Target, cytochrome c oxidase subunit 6B1: MAEDIQAKIKNYQTAPFDSRFPNQNQTRNCWQNYLDFHRCEKAMTAKGGDVSVCEWYRRVYKSLCPISWVSTWDDRRAEGTFPGKI

Starting binder, a nanobody: QVQLVESGGGVVQTGDSLMLSCTVSGHISSVHYMGWFRQTPRKQREFVAAISAGFGDPIYGNSVKGRFTVSRDNAKNMVYLRMNSLKPEDTAVYFCAVAVKYAPGLRDPNNYDYWGQGTQVTVSS

This is the structural model for those sequences.
């Protein structure tokens, strides 16, 4: 789990995905990194692992996502109405 | 097992600040979320704030957003609630709570597994 997450972080760094489809790719990357962060923290916490490996996903979605989207998604997770599967 | 002890409650005046502390002991690696709730005698428990055990951003209740800050100190196994610009309406017993299983709906007290005994905060007009 932790080593798999580290590999995913390195793979994101070596593939500048948004260079060919910048707006649509940044939107997909924003959403996917938001999901991956919360999925990562759920999985690592459940097994007693090191949650610090999840921080890269957080840094990426904080960089890519509009603040208003993150705020809305945070509120929906808190309400139990978030549409993504975590 | 996880055990919670709140401290820092007391009597303050309108406009004051106060910081509550919660000592979390036991198997901290099983904690997903740490939250603060409050209760007055005539109302159900109201969600105040929550923070993930990892690096997730805090979530706040609408009545305290902008005035209260939740934070944690992993080295000390403590969770804090800094309450600024206190109002008489903030008078309540404040409870620290933890969720040891992921569940959507952090604002629902039924999703929290362990609770402290509570600390009284009284805000005088």

The site was largely helical. The nanobody's CDR1 and CDR2 loops lay against the target stretch from Phe37 to Lys62, while CDR3 reached target Asp75 to Ile86. Residues are numbered sequentially along each chain, not by an antibody scheme, and belong to the binder unless assigned to the target. All structures and outcomes here were computed, and none was tested experimentally.

## Variant 1

Serine 29 and histidine 32 were both changed to leucine, and glycine 105 to aspartate. Ser29 had grazed target Thr45 and Gly48, His32 had rested on target Lys42 and Thr45, and Gly105 had shared a backbone hydrogen bond with target Arg77. In predicted binding, this was a long step backward from the starting design. No reliable pose emerged, leaving the cause unresolved.

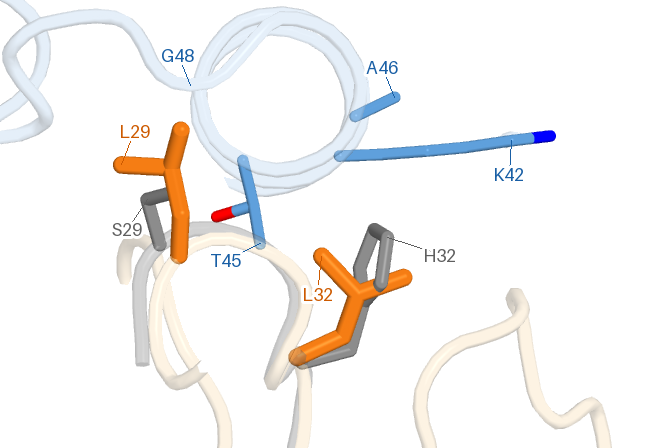
Leu29 and Leu32 overlaid on the earlier pose near target Lys42 and Thr45, with old side chains gray, new ones orange and target residues blue. The close-ups each come from a single predicted structure, whose polar contacts are dashed; some don't hold up in repeat predictions, and the text doesn't count them.

## Variant 2

Serine 30 became threonine, tyrosine 102 phenylalanine, and glycine 105 glutamine. Ser30 had brushed target Thr45, Tyr102 had lain against target Lys42 and Ile86, and Gly105 had bonded to target Arg77. This variant was predicted to be a far weaker binder than the current lead. It could not be placed confidently, though a side chain at 105 may have crowded the backbone contact.

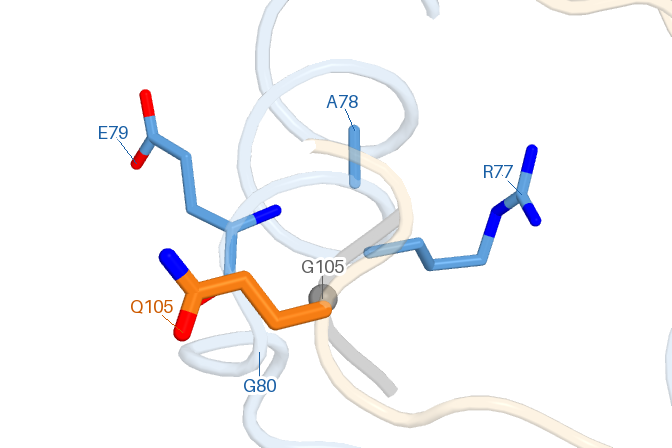
Glycine 105 to glutamine, with target Arg77 to Gly80.

## Variant 3

Proline 104, lightly touching target Arg77 and Gly80, was changed to glutamate. The mutation essentially left predicted binding as it was. Glu104 also reached target Phe82, Gly84 and Ile86, but probably too faintly to matter.

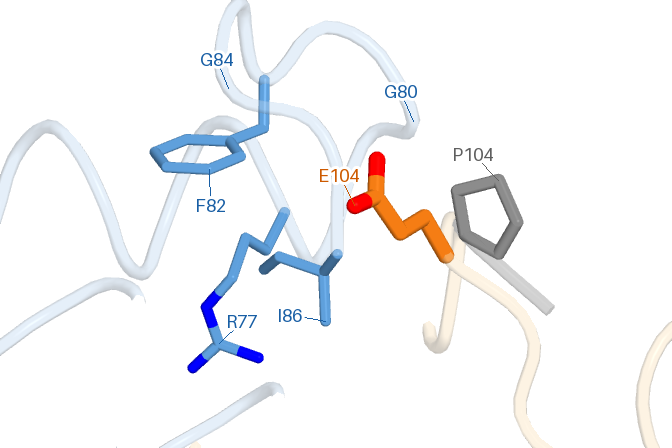
Proline 104 to glutamate, with target Arg77, Phe82 and Ile86.

## Variant 4

Arginine 107 was changed to lysine. The arginine had formed salt bridges with target Asp75 and Glu79, and had both packed on target Ala78 and bonded to its backbone. Predicted affinity stayed at the current lead's baseline. Lysine retained the Ala78 contacts and the Glu79 bridge, suggesting that the second bridge was dispensable.

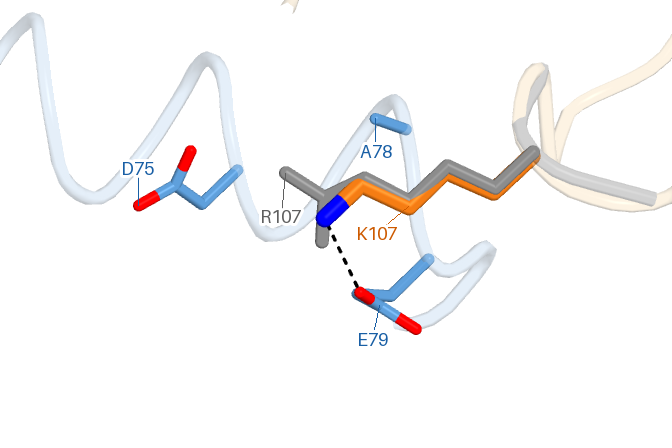
Arginine 107 to lysine, with target Asp75, Ala78 and Glu79.

## Variant 5

Phenylalanine 55 became lysine, tyrosine 102 arginine, and leucine 106 tyrosine. Phe55 had nestled against target Phe37, Val51 and Ser52, Tyr102 against target Lys42 and Ile86, and Leu106 against target Ala78. Predicted recognition deteriorated sharply, and no dependable pose remained. Replacing aromatic rings with positive charges near target Arg58 and Lys42 plausibly contributed.

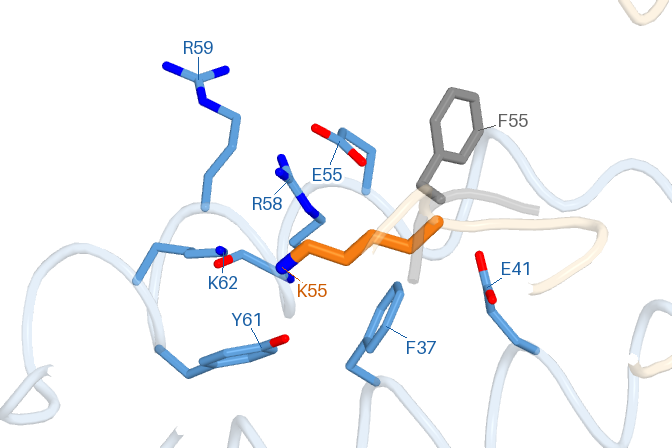
Lys55 overlaid on the earlier pose, with target Phe37, Glu41 and Arg58.

## Variant 6

Glycine 54, in slight contact with target Glu41 and Val51, was changed to threonine. The mutation boosted predicted binding, and this variant became the current lead. Thr54 packed against target Val51 and Ser52, apparently filling space that glycine had left empty. The pose shifted: Phe55 gave up its backbone hydrogen bonds but gained packing on target Cys54 and Arg58, and Asp57 moved away from the like charge of target Asp74.

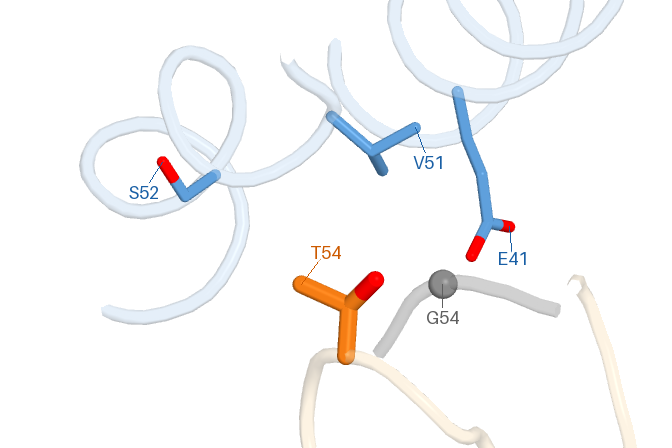
Glycine 54 to threonine, with target Glu41, Val51 and Ser52.

## Variant 7

Proline 104 to glutamate was combined with arginine 107 to lysine. In the shifted pose, Pro104 had rested on target Arg77 and Arg107 had only skimmed target Asp75. For predicted binding, the pair was neither a gain nor a loss. Lys107 engaged target Ala78 and Glu79 while Glu104 made only glancing contacts, so gains and losses may have cancelled.

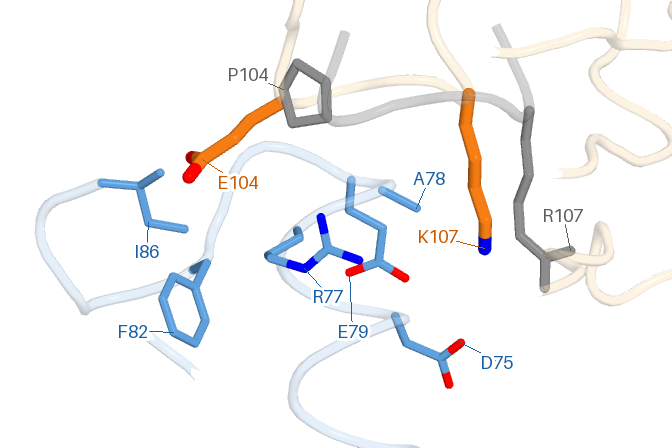
Glu104 and Lys107, with target Arg77, Ala78, Glu79 and Ile86.

## Variant 8

Phenylalanine 55 became isoleucine, aspartate 57 asparagine, and glycine 105 proline. Phe55 had covered the patch around target Phe37 and Val51, Asp57 had paired with target Arg58 and Lys62, and Gly105 had grazed target Ala78. The variant was expected to bind far more weakly than the current lead. No credible pose was found; losing the ring, losing the charge or stiffening CDR3 could each have been responsible.

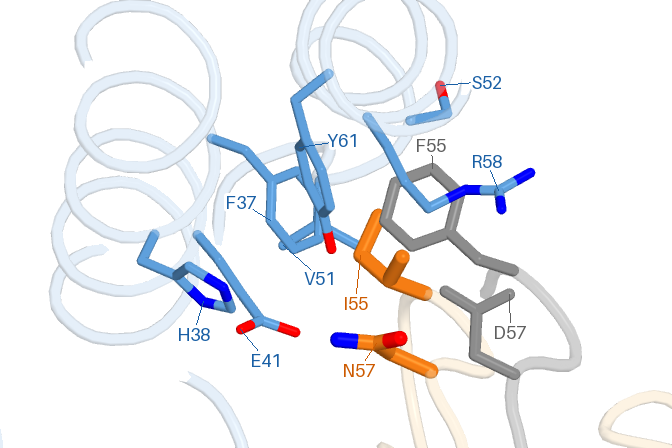
Ile55 and Asn57, with target Phe37, Val51 and Arg58.

## Variant 9

Tyrosine 33 became histidine, threonine 54 isoleucine, and phenylalanine 55 tryptophan. Tyr33 had made no steady contact, whereas the other two had shared target Val51 and Ser52. The mutations greatly reduced predicted binding. Ile54 lost target Ser52, but Trp55 kept the ring's packing and hydrogen-bonded to target Glu41, so the contacts hardly explained the size of the drop.

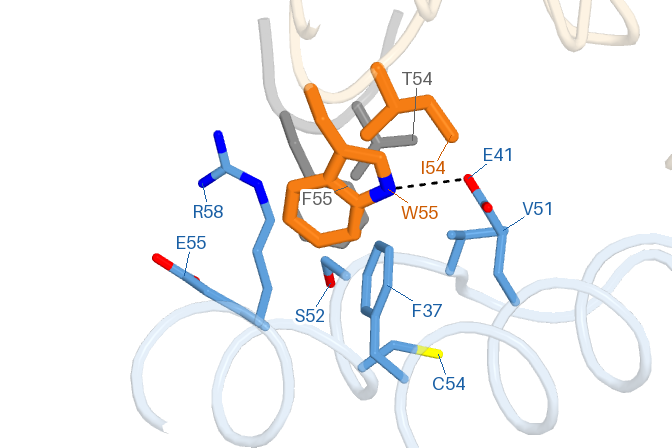
Ile54 and Trp55, with target Phe37, Glu41, Val51 and Ser52.

## Variant 10

Valine 31, which lacked a steady contact, became isoleucine, and arginine 107, skimming target Asp75, became lysine. Against the current lead, the pair lowered predicted affinity. Lys107 again bridged to target Glu79, but Tyr102 lost its packing on target Glu41. Because lysine had been tolerated before, Ile31 was the likelier cause, perhaps through CDR1 shape.

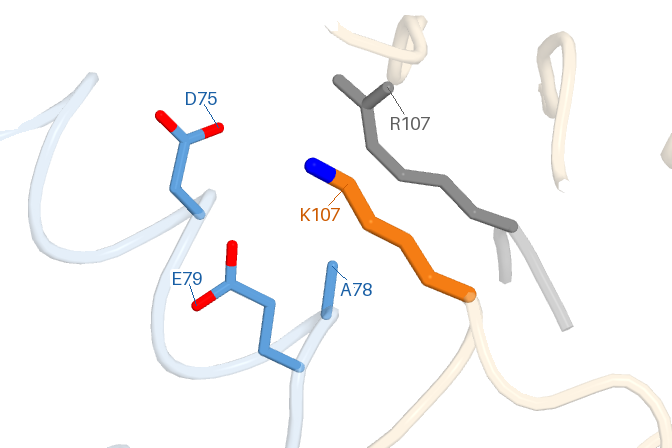
Arginine 107 to lysine, with target Asp75, Ala78 and Glu79.

## Variant 11

Proline 104, resting on target Arg77, became glutamate, and aspartate 108, without a steady contact, became asparagine. Predicted recognition improved, and both mutations entered the current lead. Neither new side chain made firm contact, but Gly105 and Leu106 regained backbone bonds to target Arg77 and Ala78, and Tyr102 packed on target Ile86. Glu104 had not helped earlier, so Asn108 or the combination may have settled the loop.

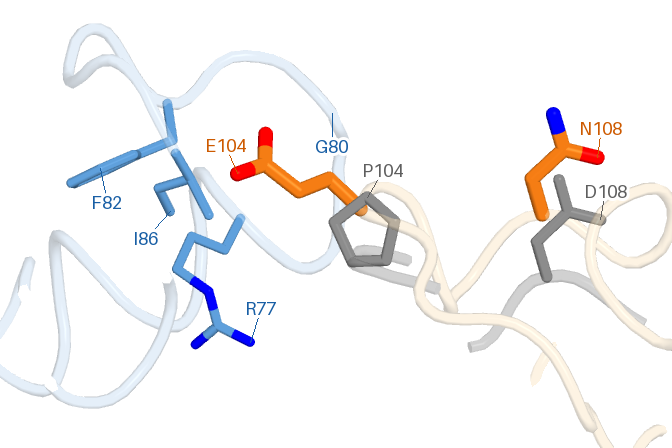
Glu104 and Asn108, with target Arg77, Phe82 and Ile86.

## Variant 12

Aspartate 57 became glutamate, glycine 105 serine, and leucine 106 proline. Asp57 had bridged target Arg58 and Lys62, and the other two had bonded to the backbone of target Arg77 and Ala78. Predicted binding was much reduced, with no trustworthy pose. Proline lacks a backbone amide hydrogen and restricts the chain, which may have disrupted that pairing.

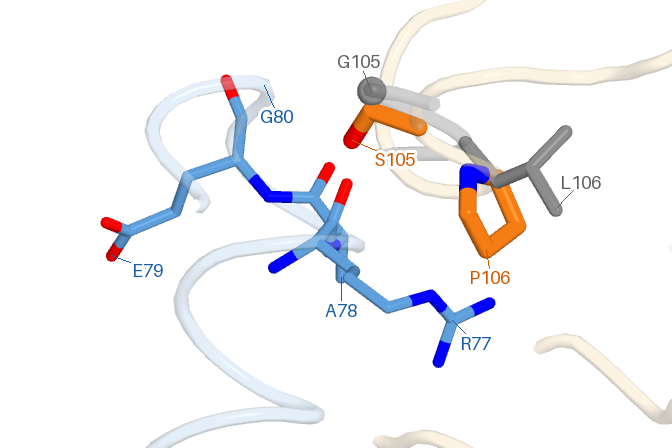
Ser105 and Pro106 overlaid on the earlier pose, with target Arg77 to Gly80.

## Variant 13

Serine 52 became alanine, valine 100 asparagine, and arginine 107 leucine. Ser52 had brushed target Glu41, Val100 had brushed target Thr45, and Arg107 had bridged target Asp75 and Glu79. In predicted binding, this was a step back from the current lead. Leu107 still held target Ala78 but could form no salt bridge, a loss that may have outweighed new hydrogen bonds from His32 and Tyr102.

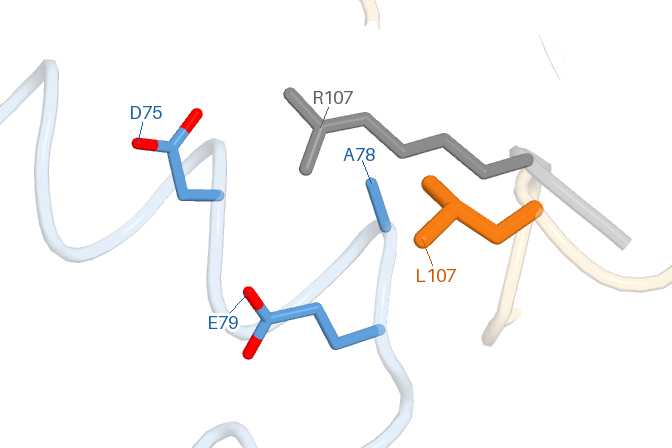
Arginine 107 to leucine, with target Asp75, Ala78 and Glu79.

## Variant 14

Methionine 34 and valine 100 both became leucine, and arginine 107 became lysine. Met34 had made no steady contact, Val100 had grazed target Thr45, and Arg107 had held its two salt bridges. The variant was predicted to be a stronger binder and became the current lead. Lys107 kept the bridge to target Glu79, Lys101 packed on target Thr45, and Tyr102 gained target His38 and traded its packing on Thr45 for a backbone hydrogen bond. The leucines may have repositioned CDR3, though neither was tried alone.

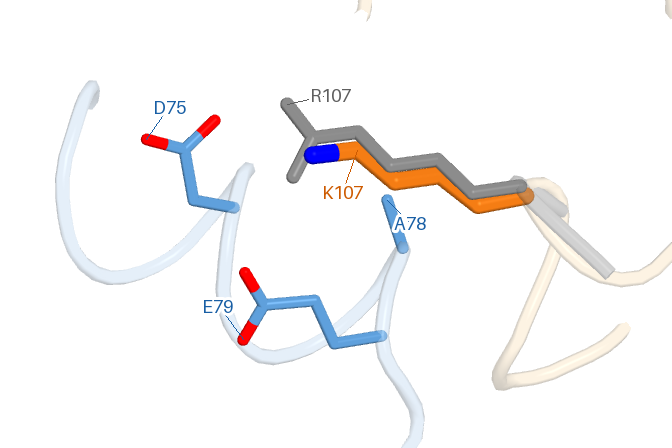
Arginine 107 to lysine, with target Asp75, Ala78 and Glu79.

## Variant 15

Histidine 32 became leucine, glycine 105 alanine, and lysine 107 methionine. His32 had packed on target Glu41 and Thr45, Gly105 had bonded to target Arg77, and Lys107 had paired with target Glu79. The mutations reduced predicted binding. The packing on Glu41, the backbone bond and the salt bridge all disappeared, and any of these losses could have mattered.

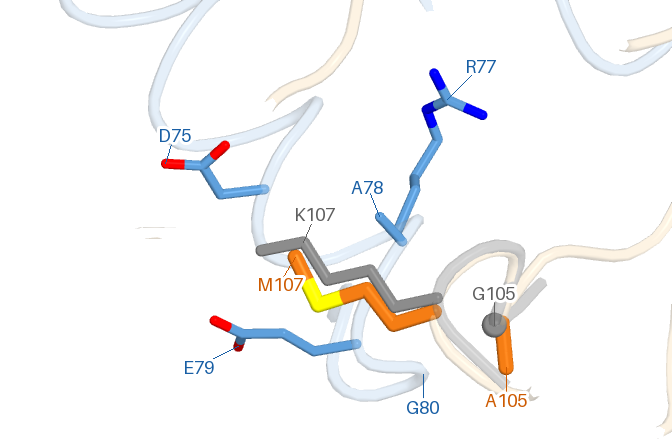
Ala105 and Met107, with target Arg77, Ala78 and Glu79.

## Variant 16

Aspartate 57 became leucine, isoleucine 59 phenylalanine, and leucine 106 serine. Asp57 had bridged target Arg58 and Lys62, Ile59 had grazed target Ala78, and Leu106 had bonded to its backbone. Predicted affinity fell far below the current lead's, and the pose was uncertain. Leaving two positive target residues without their acidic partner was one plausible cause.

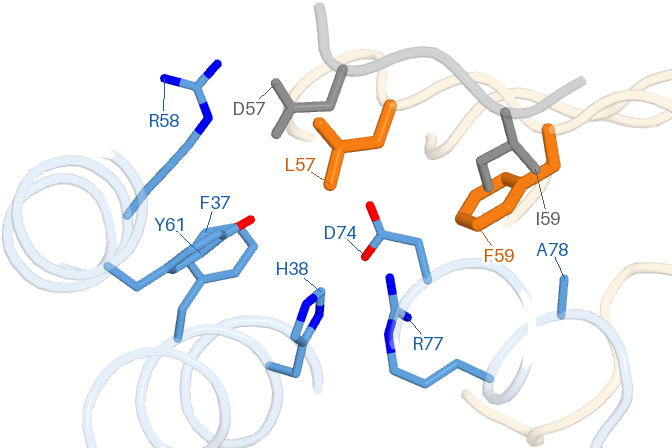
Leu57 and Phe59, with target Arg58, Asp74 and Ala78.

## Variant 17

Isoleucine 28 became threonine, alanine 53 lysine, and tyrosine 112 tryptophan. None had touched the target steadily. Predicted recognition improved, and all three were carried into the current lead. The new residues also stayed off the interface, but His32 gained a hydrogen bond to target Glu41 and packing on target Val51, while Glu104 settled on target Ile86. The effect was presumably indirect.

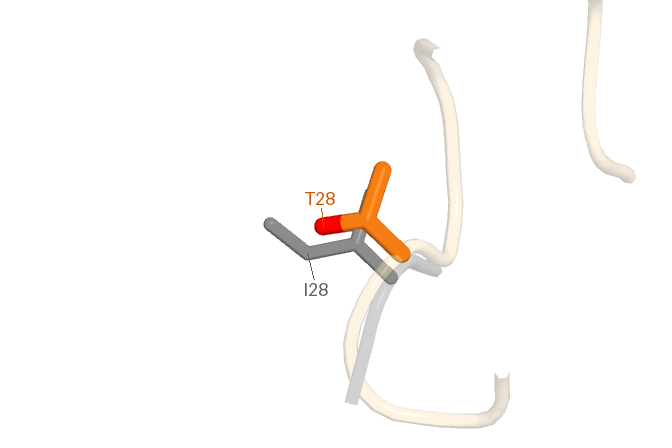
Isoleucine 28 to threonine, with no target residue near enough to be drawn.

## Variant 18

Phenylalanine 55, packed against target Phe37, Val51, Ser52, Glu55 and Arg58, was changed to tyrosine. This did not appreciably alter predicted binding, and the lead was retained. Tyr55 kept that packing and hydrogen-bonded to the neighbouring target backbone, a gain perhaps offset by His32 losing its bond to target Glu41.

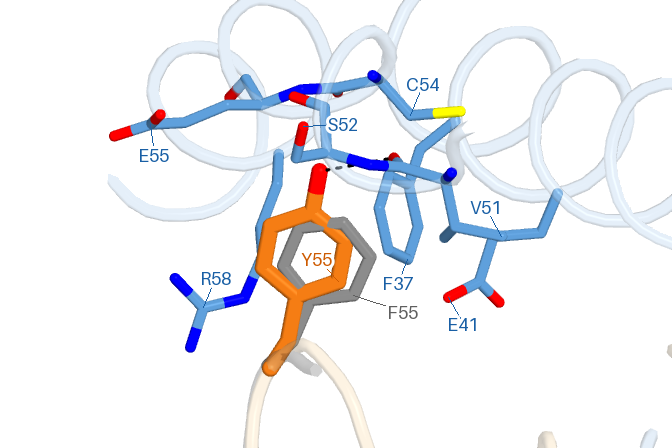
Phenylalanine 55 to tyrosine, with target Phe37, Val51, Ser52 and Arg58.

## Variant 19

Tyrosine 33, lightly touching target Glu41 and Arg77, became phenylalanine, and leucine 100, grazing target Thr45, became isoleucine. In predicted binding, the pair was a large step backward. Phe33 no longer reached target Arg77, His32 lost its bond to target Glu41 and its packing on target Val51, and Lys101 left target Thr45. Both positions may have served to support their neighbours.

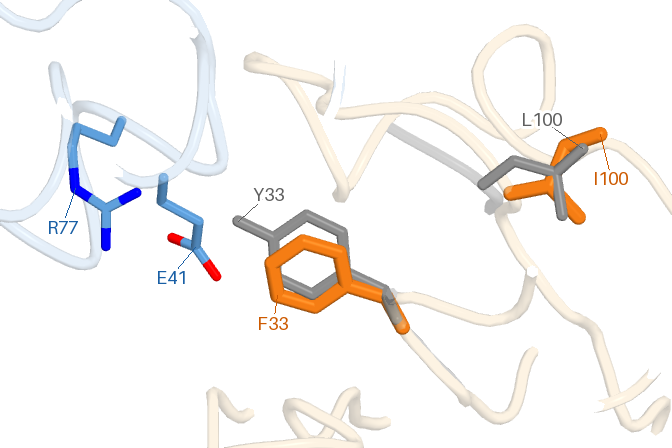
Phe33 and Ile100, with target Glu41 and Arg77.

## The resulting design and its site

The best design was variant 17, which included the mutations of variants 6, 11 and 14. It had a confidently modelled interface and was predicted to bind far better than the starting nanobody.

Final sequence: QVQLVESGGGVVQTGDSLMLSCTVSGHTSSVHYLGWFRQTPRKQREFVAAISKTFGDPIYGNSVKGRFTVSRDNAKNMVYLRMNSLKPEDTAVYFCAVALKYAEGLKNPNNWDYWGQGTQVTVSS

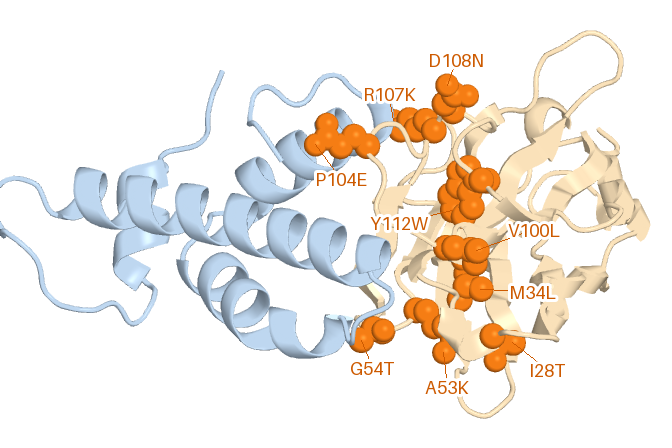
The final complex, with the target pale blue, the binder pale orange and the mutated side chains as orange spheres.

In CDR2, the predictions favored threonine at 54 against target Val51 and Ser52, phenylalanine or tyrosine at 55 beside target Phe37, and aspartate at 57 facing target Arg58 and Lys62. Around target Glu41 and Thr45, they favored His32 and Tyr102, which combined ring packing with hydrogen bonding. In CDR3, they favored Gly105 and Leu106 pairing with the backbone of target Arg77 and Ala78, and a positive side chain at 107 for target Glu79. Several predicted gains came with mutations off the interface, so loop support also appeared to matter.

The changes to avoid were a side chain at 105, loss of the charge at 57 or 107, a non-aromatic residue at 55, and replacement of His32, Tyr33, Tyr102 or Leu106. These were only ever tried alongside other mutations, so the predictions disfavored them in combination without establishing the cost of each.